Side-chain edits in a minibinder against a bacterial mitomycin resistance protein

The starting design is a 66-residue helical minibinder that rests its second and third helices against the target, a bacterial mitomycin resistance protein. All structures and binding outcomes here are model predictions, and experiments could show otherwise.

Target sequence: MKKATTASDAIHLEQIPNIGKSVANDLRLIGITKPIQLRGKDPLKLYQKINIVTRTHHDPCLLDTFMAAVDFMNGGRPKPWWKFTERRKGIR

Starting design: KLFDFFLELVSKFEGSTDPEDFKEMMDEFKKKWDELEKAGATDEDLVEFMELAEFFMKHFGVKFLQ

On the binder's second helix, Met26, Phe29 and Lys30 gather around target Trp82, with Met26 also reaching Trp81. Binder Trp33 lies against target Lys79, Pro80 and Lys83, and binder Asp34 forms a salt bridge with that Lys83. On the third helix, Phe49 meets target Trp82, while Met50 covers target Pro17 and the loop from Pro78 to Pro80. Binder Asp43, Glu44, Val47 and Glu51 face the target's N-terminal stretch around Lys3 and Thr5, and Asp43 also pairs with target Arg77. Each variant is made from the best design so far, called the working design, and compared with it.

With Asp43Glu, Glu44Gln, Val47Tyr and Gln66Lys, the binder likely ranks below the starting design. No reliable pose emerges, so the new contacts are unknown. Val47 sits among target Lys3, Thr5 and Pro78, where a tyrosine ring may be too bulky, but the other edits could share the blame.

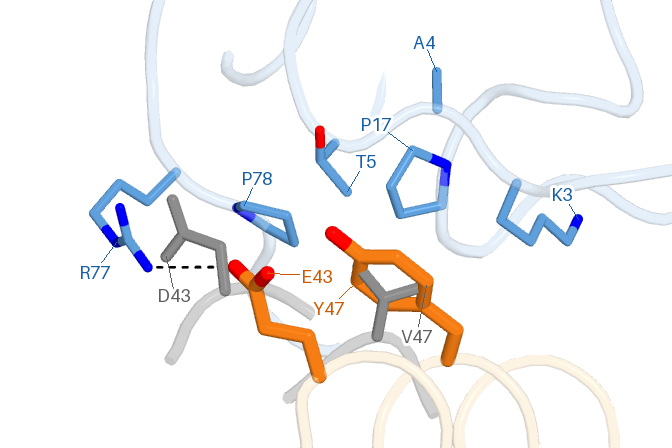
Val47Tyr and Asp43Glu near target Lys3, Thr5, Arg77 and Pro78, with old side chains gray, new ones orange and target residues blue. Only one of the repeated predictions is pictured each time, with dashes for its possible hydrogen bonds; a bond that most other predictions lack is treated as absent in the text.

Trp33Leu with Met50Tyr makes predicted binding much weaker, and the binder's placement becomes uncertain. Both original residues cover target Lys79 and Pro80. Trading a broad ring for leucine and a flexible chain for a stiff ring plausibly spoils the fit over this loop.

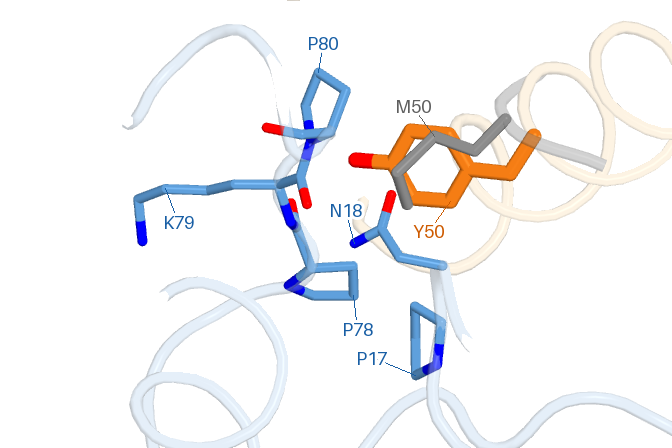
Met50Tyr, overlaid on the earlier pose, near target Pro17, Pro78, Lys79 and Pro80.

When Asp43Glu and Val47Asn are tried, modelled binding drops sharply, without a dependable pose. Glutamate keeps the charge that paired with target Arg77 but lengthens its reach, and asparagine puts a polar amide where valine lay against target Thr5 and Pro78. Either could be responsible.

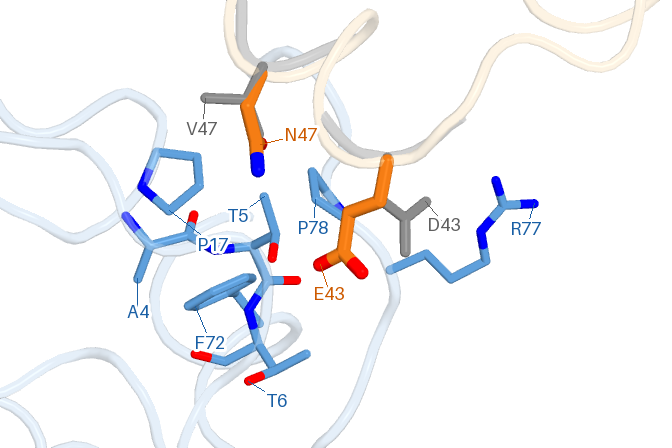
Val47Asn and Asp43Glu, overlaid on the earlier pose, near target Thr5, Arg77 and Pro78.

Met50Ile appears to be a gain for predicted binding. Isoleucine keeps methionine's hold on target Pro78, Lys79 and Pro80 and exchanges Pro17 for Asn18. Elsewhere, binder Ala41 gains a backbone hydrogen bond to target Arg77, binder Ala53 meets target Trp82, and binder Met57 meets target Trp81. The compact, branched side chain may let the whole helix settle more snugly. This variant becomes the working design.

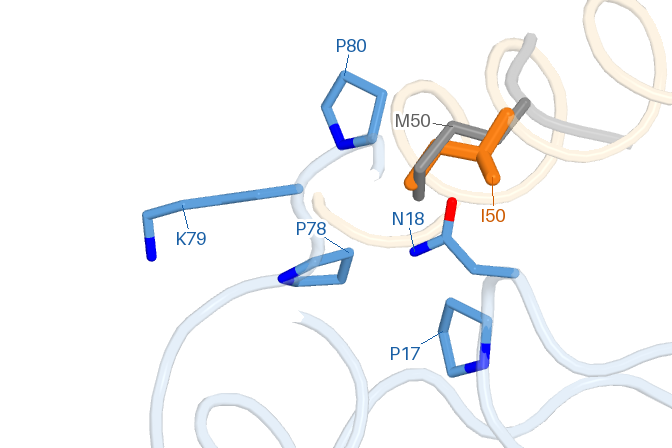
Met50Ile near target Pro17, Asn18, Pro78, Lys79 and Pro80.

With Trp33Phe, the binder likely ranks alongside the working design. The smaller ring gives up target Pro78 but still covers Lys79, Pro80 and Lys83, and binder Glu37 gains a salt bridge to target Lys83. Phenylalanine seems to offer enough flat surface here, though the edit is not kept.

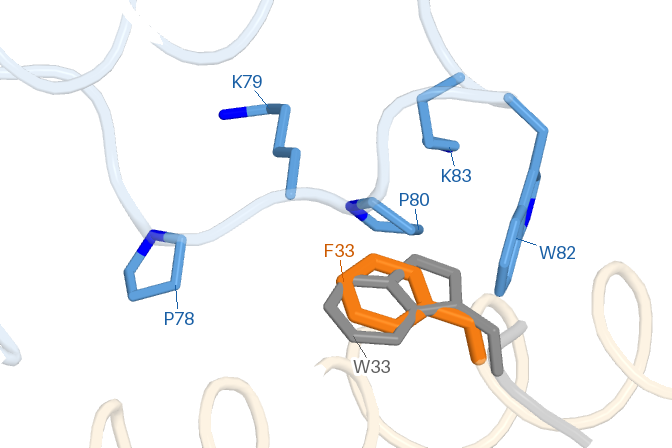
Trp33Phe near target Pro78, Lys79, Pro80 and Lys83.

Ile50Thr makes predicted binding far weaker. Threonine retains target Pro80 but loses Asn18, Pro78 and Lys79. It is branched like isoleucine, yet shorter and polar, which suggests that the proline-rich loop needs nonpolar bulk at this position and that branching alone is insufficient.

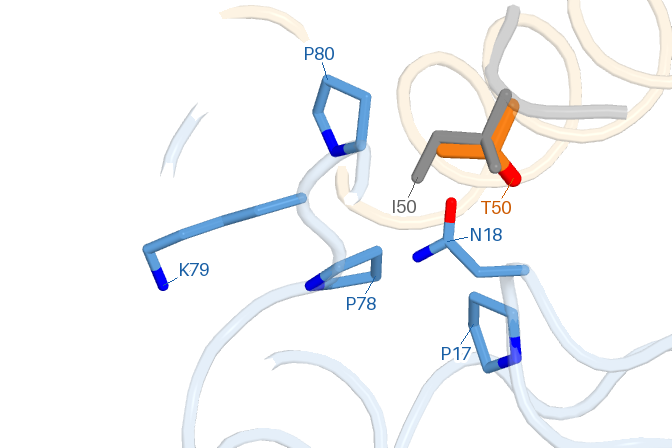
Ile50Thr near target Asn18, Pro78, Lys79 and Pro80.

When Glu44Arg, Phe49Thr, Ile50Lys and Glu54Asp are tried, modelled binding falls steeply and no clear pose remains. The edits remove the ring against target Trp82, shorten the side chain that hydrogen-bonds to target Trp81, and bring positive charges toward a surface already bearing Lys3, Arg77 and Lys79. Their effects cannot be separated.

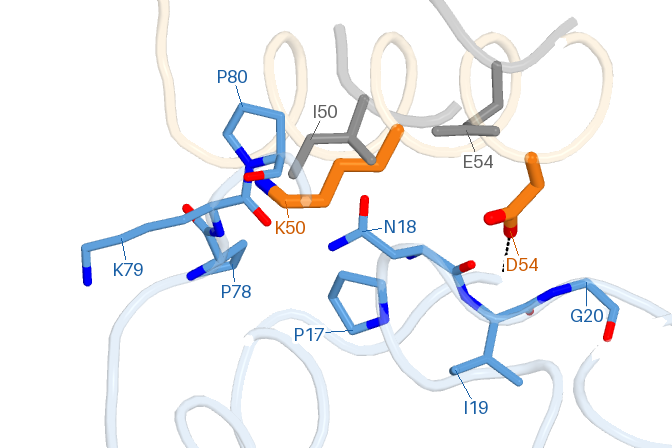
Ile50Lys and Glu54Asp near target Asn18, Pro78, Lys79 and Pro80.

Phe13Tyr with Ile50Met reads as a loss for predicted binding. Binder position 13 has no steady target contact with either ring. Methionine returns to target Pro17 in place of Asn18, the bond from binder Ala41 to target Arg77 disappears, and binder Ala53 and Met57 leave target Trp82. This largely reverses the earlier gain and is consistent with a preference for isoleucine.

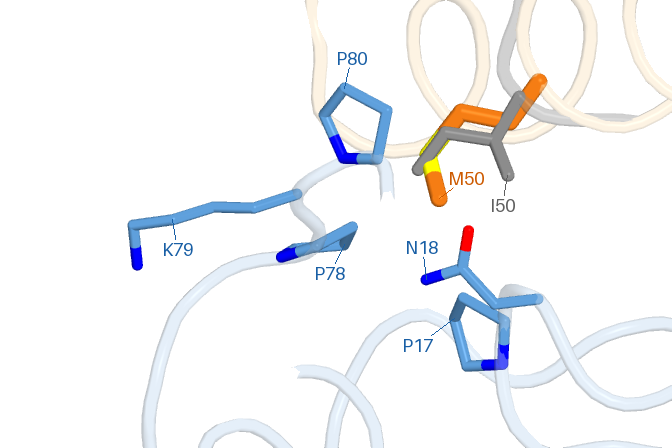
Ile50Met near target Pro17, Asn18, Pro78, Lys79 and Pro80.

With Lys30Arg, Phe49Leu, Ala53Gln and Met57Ile, the binder likely ranks below the working design. Arg30 stays on target Trp82 and Gln53 hydrogen-bonds to it, but Leu49 no longer reaches it and Ile57 only grazes target Trp81. Binder Met26 also leaves target Trp82, although binder Trp33 arrives there, and the salt bridge to target Lys83 passes from binder Asp34 to Glu37. Thinner nonpolar cover over the tryptophans may outweigh the new contacts.

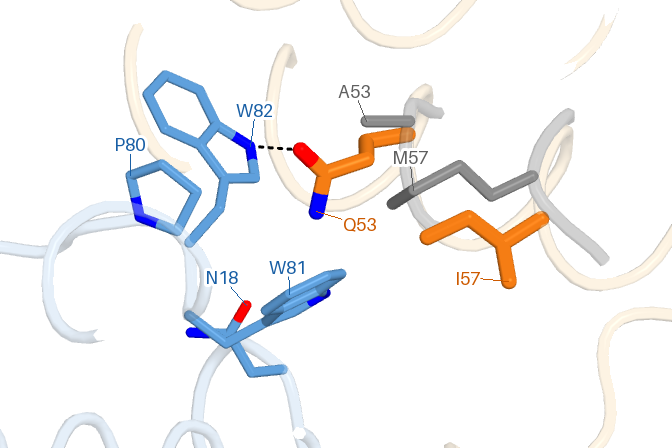
Ala53Gln and Met57Ile near target Pro80, Trp81 and Trp82.

Glu51Gln makes predicted binding about the same. Glutamine still lies against target Lys3 but cannot form glutamate's salt bridge. That ion pair seems to contribute little, as is common where water competes for the charges, and Glu51 stays.

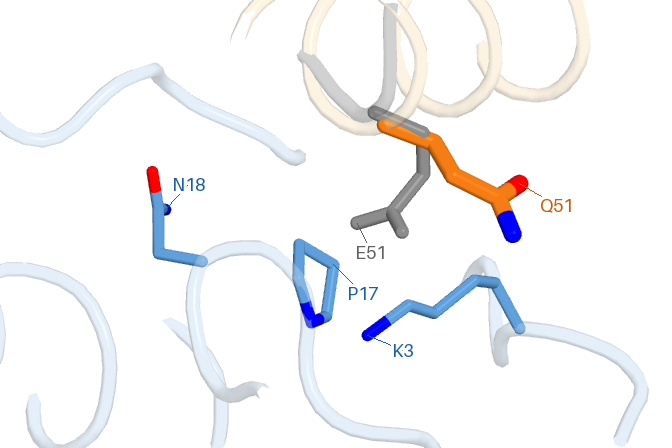
Glu51Gln near target Lys3, Pro17 and Asn18.

When Phe29Leu, Lys30His, Trp33Phe and Asp43Asn are tried, modelled binding rises. Leu29 and His30 remain on target Trp82, His30 adds Lys83, and Phe33 again covers target Lys79, Pro80 and Lys83. Asn43 replaces the salt bridge to target Arg77 with a hydrogen bond and forms another to the backbone of target Thr5, as suits an amide that both donates and accepts. Binder Glu37 pairs with target Lys79 and binder Leu46 settles on target Arg77 and Pro78, while binder Ile50 and Ala53 release target Asn18 and Trp82, respectively. Trp33Phe was neutral alone, and no single edit can be credited. All four enter the working design.

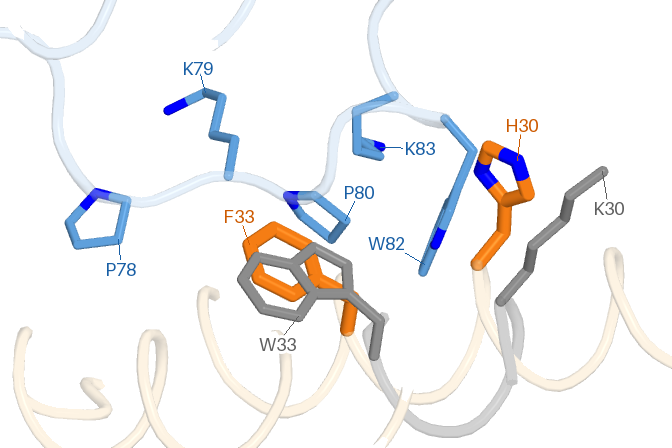
Trp33Phe and Lys30His near target Lys79, Pro80, Trp82 and Lys83.

Phe3Pro with Leu65Pro emerges as a gain for predicted binding. Binder position 3 stays clear of the target. In the binder's tail, Leu65 had touched target Trp81, whereas Pro65 lies on target Cys61, Leu62 and Thr65. Binder Phe64 takes over Trp81, and binder Gln66 forms backbone hydrogen bonds with target Gly20 and Lys21. Binder Glu51 loses its salt bridge to target Lys3, and binder Glu54 its hydrogen bond to target Trp81. Proline may stiffen the tail in a shape that fits this patch, although Phe3Pro could contribute indirectly. Both edits are carried forward.

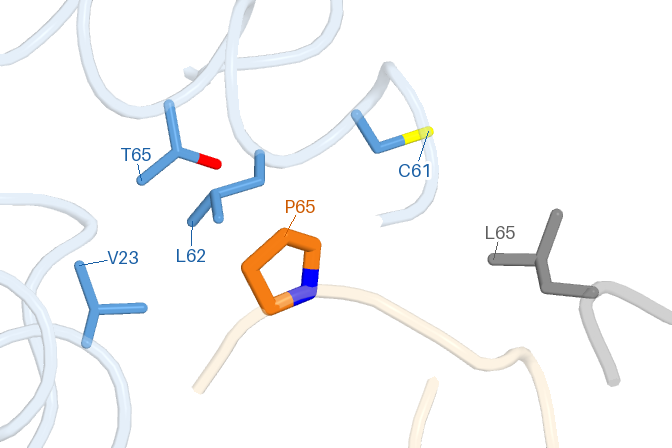
Leu65Pro, with the old binder overlaid on the new pose, near target Val23, Cys61, Leu62 and Thr65.

With Leu29Phe, Glu37Lys, Ala41Leu and Met57Arg, the binder likely ranks far below the working design, and its pose is unresolved. Lys37 puts a like charge where glutamate paired with target Lys79, and Arg57 replaces a nonpolar contact with target Trp81 and Trp82. Leucine also adds bulk where binder Ala41 bonded to target Arg77. Any of these may be costly.

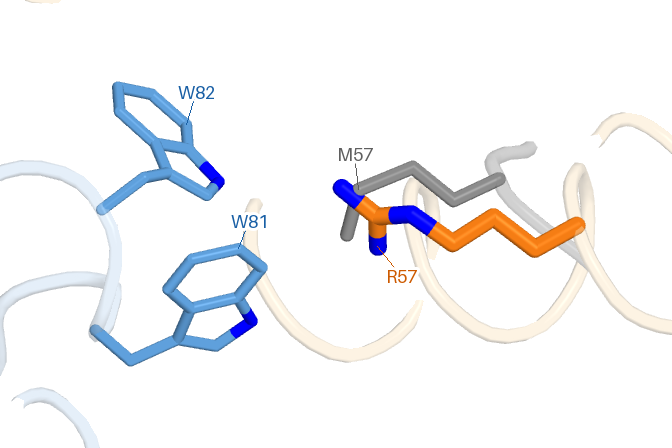
Met57Arg, overlaid on the earlier pose, near target Trp81 and Trp82.

His30Pro, Leu46Ile, Val47Met and Pro65Asn together make predicted binding much weaker. Pro30 scarcely reaches target Trp82, Ile46 loses target Arg77, Met47 trades target Thr5 for Pro17, and Asn65 keeps only target Leu62. Binder Met26 also leaves target Trp82, and binder Phe33 and Glu37 leave target Lys79. A proline within the second helix may distort it, which would fit the losses along that helix.

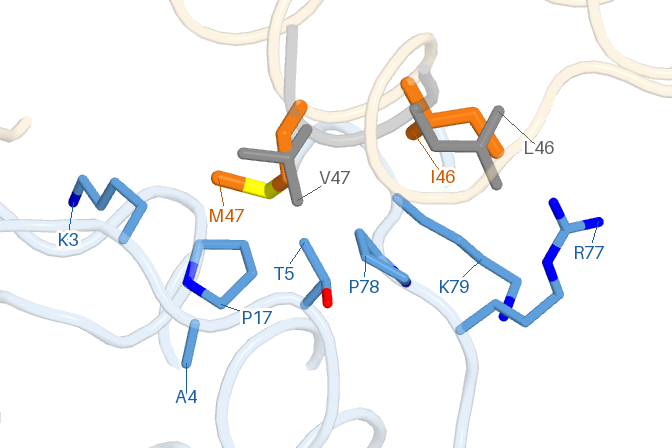
Val47Met and Leu46Ile near target Lys3, Thr5, Pro17, Arg77 and Pro78.

When Glu44Ala and Lys63Pro are tried, modelled binding holds steady. Alanine only brushes target Thr5, where glutamate rested, and binder position 63 makes no lasting contact in either form. The Glu44 contact looks dispensable, and neither edit is adopted.

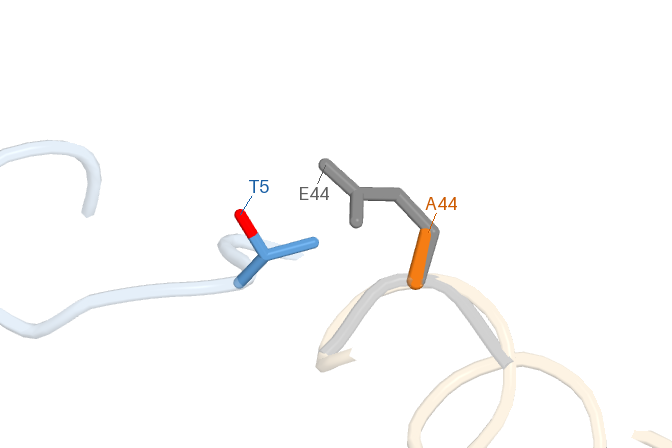
Glu44Ala beside target Thr5.

The set His30Ser, Leu46Phe, Phe49Ser and Ile50Val amounts to a large loss for predicted binding, with no trustworthy pose. The serines remove rings from target Trp82, valine trims the side chain over target Pro78 to Pro80, and phenylalanine may crowd target Arg77 and Pro78. Lost packing at the center of the interface is a plausible cause.

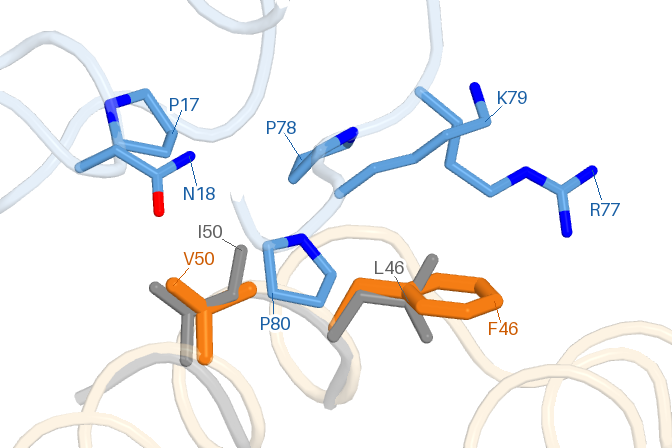
Ile50Val and Leu46Phe near target Arg77, Pro78, Lys79 and Pro80.

With Glu8Asn and Glu51Gln, the binder likely ranks level with the working design. Binder position 8 makes no steady target contact, Gln51 rests on target Lys3 as glutamate did, and binder Ala53 regains target Trp82 without evident benefit. The working design is unchanged.

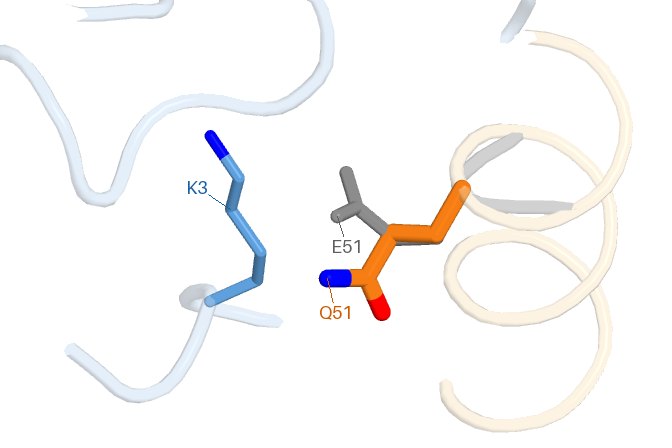
Glu51Gln beside target Lys3.

Glu44Gln, Leu46Asp, Glu51Thr and Glu54Gln together make predicted binding far weaker and leave the pose undetermined. Positions 44 and 51 have tolerated other edits, and Glu54 only skims target Asn18. Suspicion therefore falls on Asp46, which replaces leucine's nonpolar surface against target Arg77 and Pro78 with a short, charged group, though it is not tested alone.

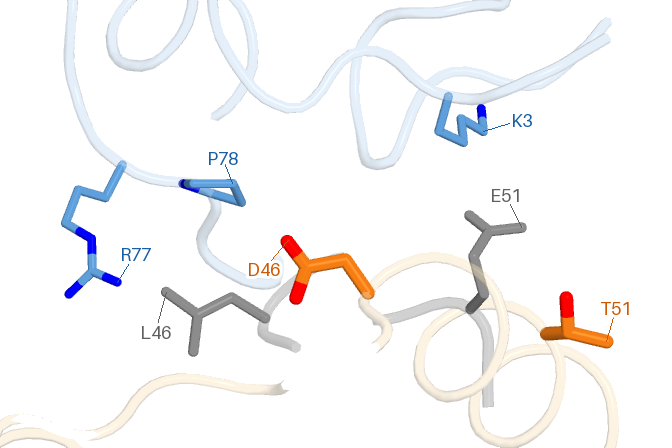
Leu46Asp and Glu51Thr, overlaid on the earlier pose, near target Lys3, Arg77 and Pro78.

When Glu44Ala and Glu51Gln are tried, modelled binding is essentially unchanged. Ala44 again makes only glancing contact with target Thr5, and Gln51 stays on target Lys3. Even together, these two negative charges seem unnecessary, and the edits are not retained.

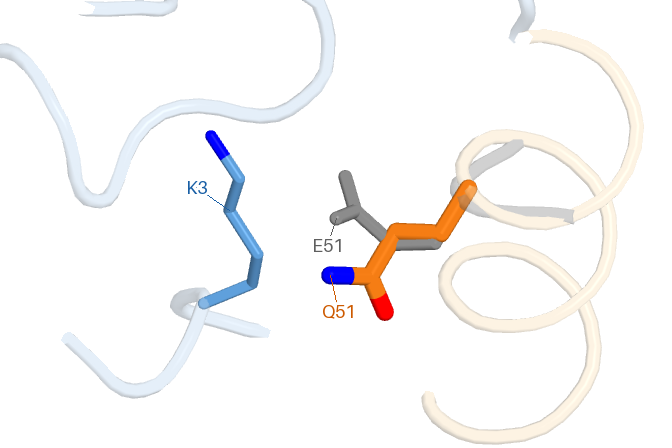
Glu51Gln next to target Lys3.

The best design overall carries Phe3Pro, Phe29Leu, Lys30His, Trp33Phe, Asp43Asn, Met50Ile and Leu65Pro. It is predicted to bind far better than the starting design, with a confidently modelled interface.

Final design: KLPDFFLELVSKFEGSTDPEDFKEMMDELHKKFDELEKAGATNEDLVEFIELAEFFMKHFGVKFPQ

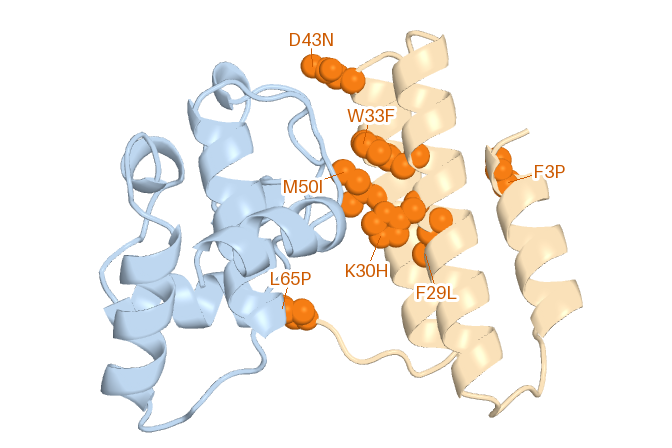
The final complex, with the target pale blue, the binder pale orange and side chains that differ from the start shown as orange spheres.

Against this target, the predictions favor close, largely nonpolar cover of the stretch from Arg77 to Lys83. The clearest preference is at binder position 50, where isoleucine over target Pro78, Lys79 and Pro80 does better than methionine and far better than threonine. Binder position 33 accepts either tryptophan or phenylalanine. Evidence from combined edits supports Leu46 and Val47 beside target Pro78, and Phe49 and Met57 at the target's tryptophans, with Met26, Leu29 and His30 completing the cover of Trp82.

Around this center, the favored design places acidic Asp34 and Glu37 opposite target Lys83 and Lys79, and the amide of Asn43 between target Thr5 and Arg77. Its tail holds Phe64 on target Trp81 and Pro65 on target Cys61, Leu62 and Thr65. Binder positions 44 and 51 can give up their charge. The predictions discourage small or polar side chains at binder positions 46, 47, 49 and 50 and, less certainly, large rings at 46, 47 or 50, added positive charge facing the target's lysines, and proline within the second helix.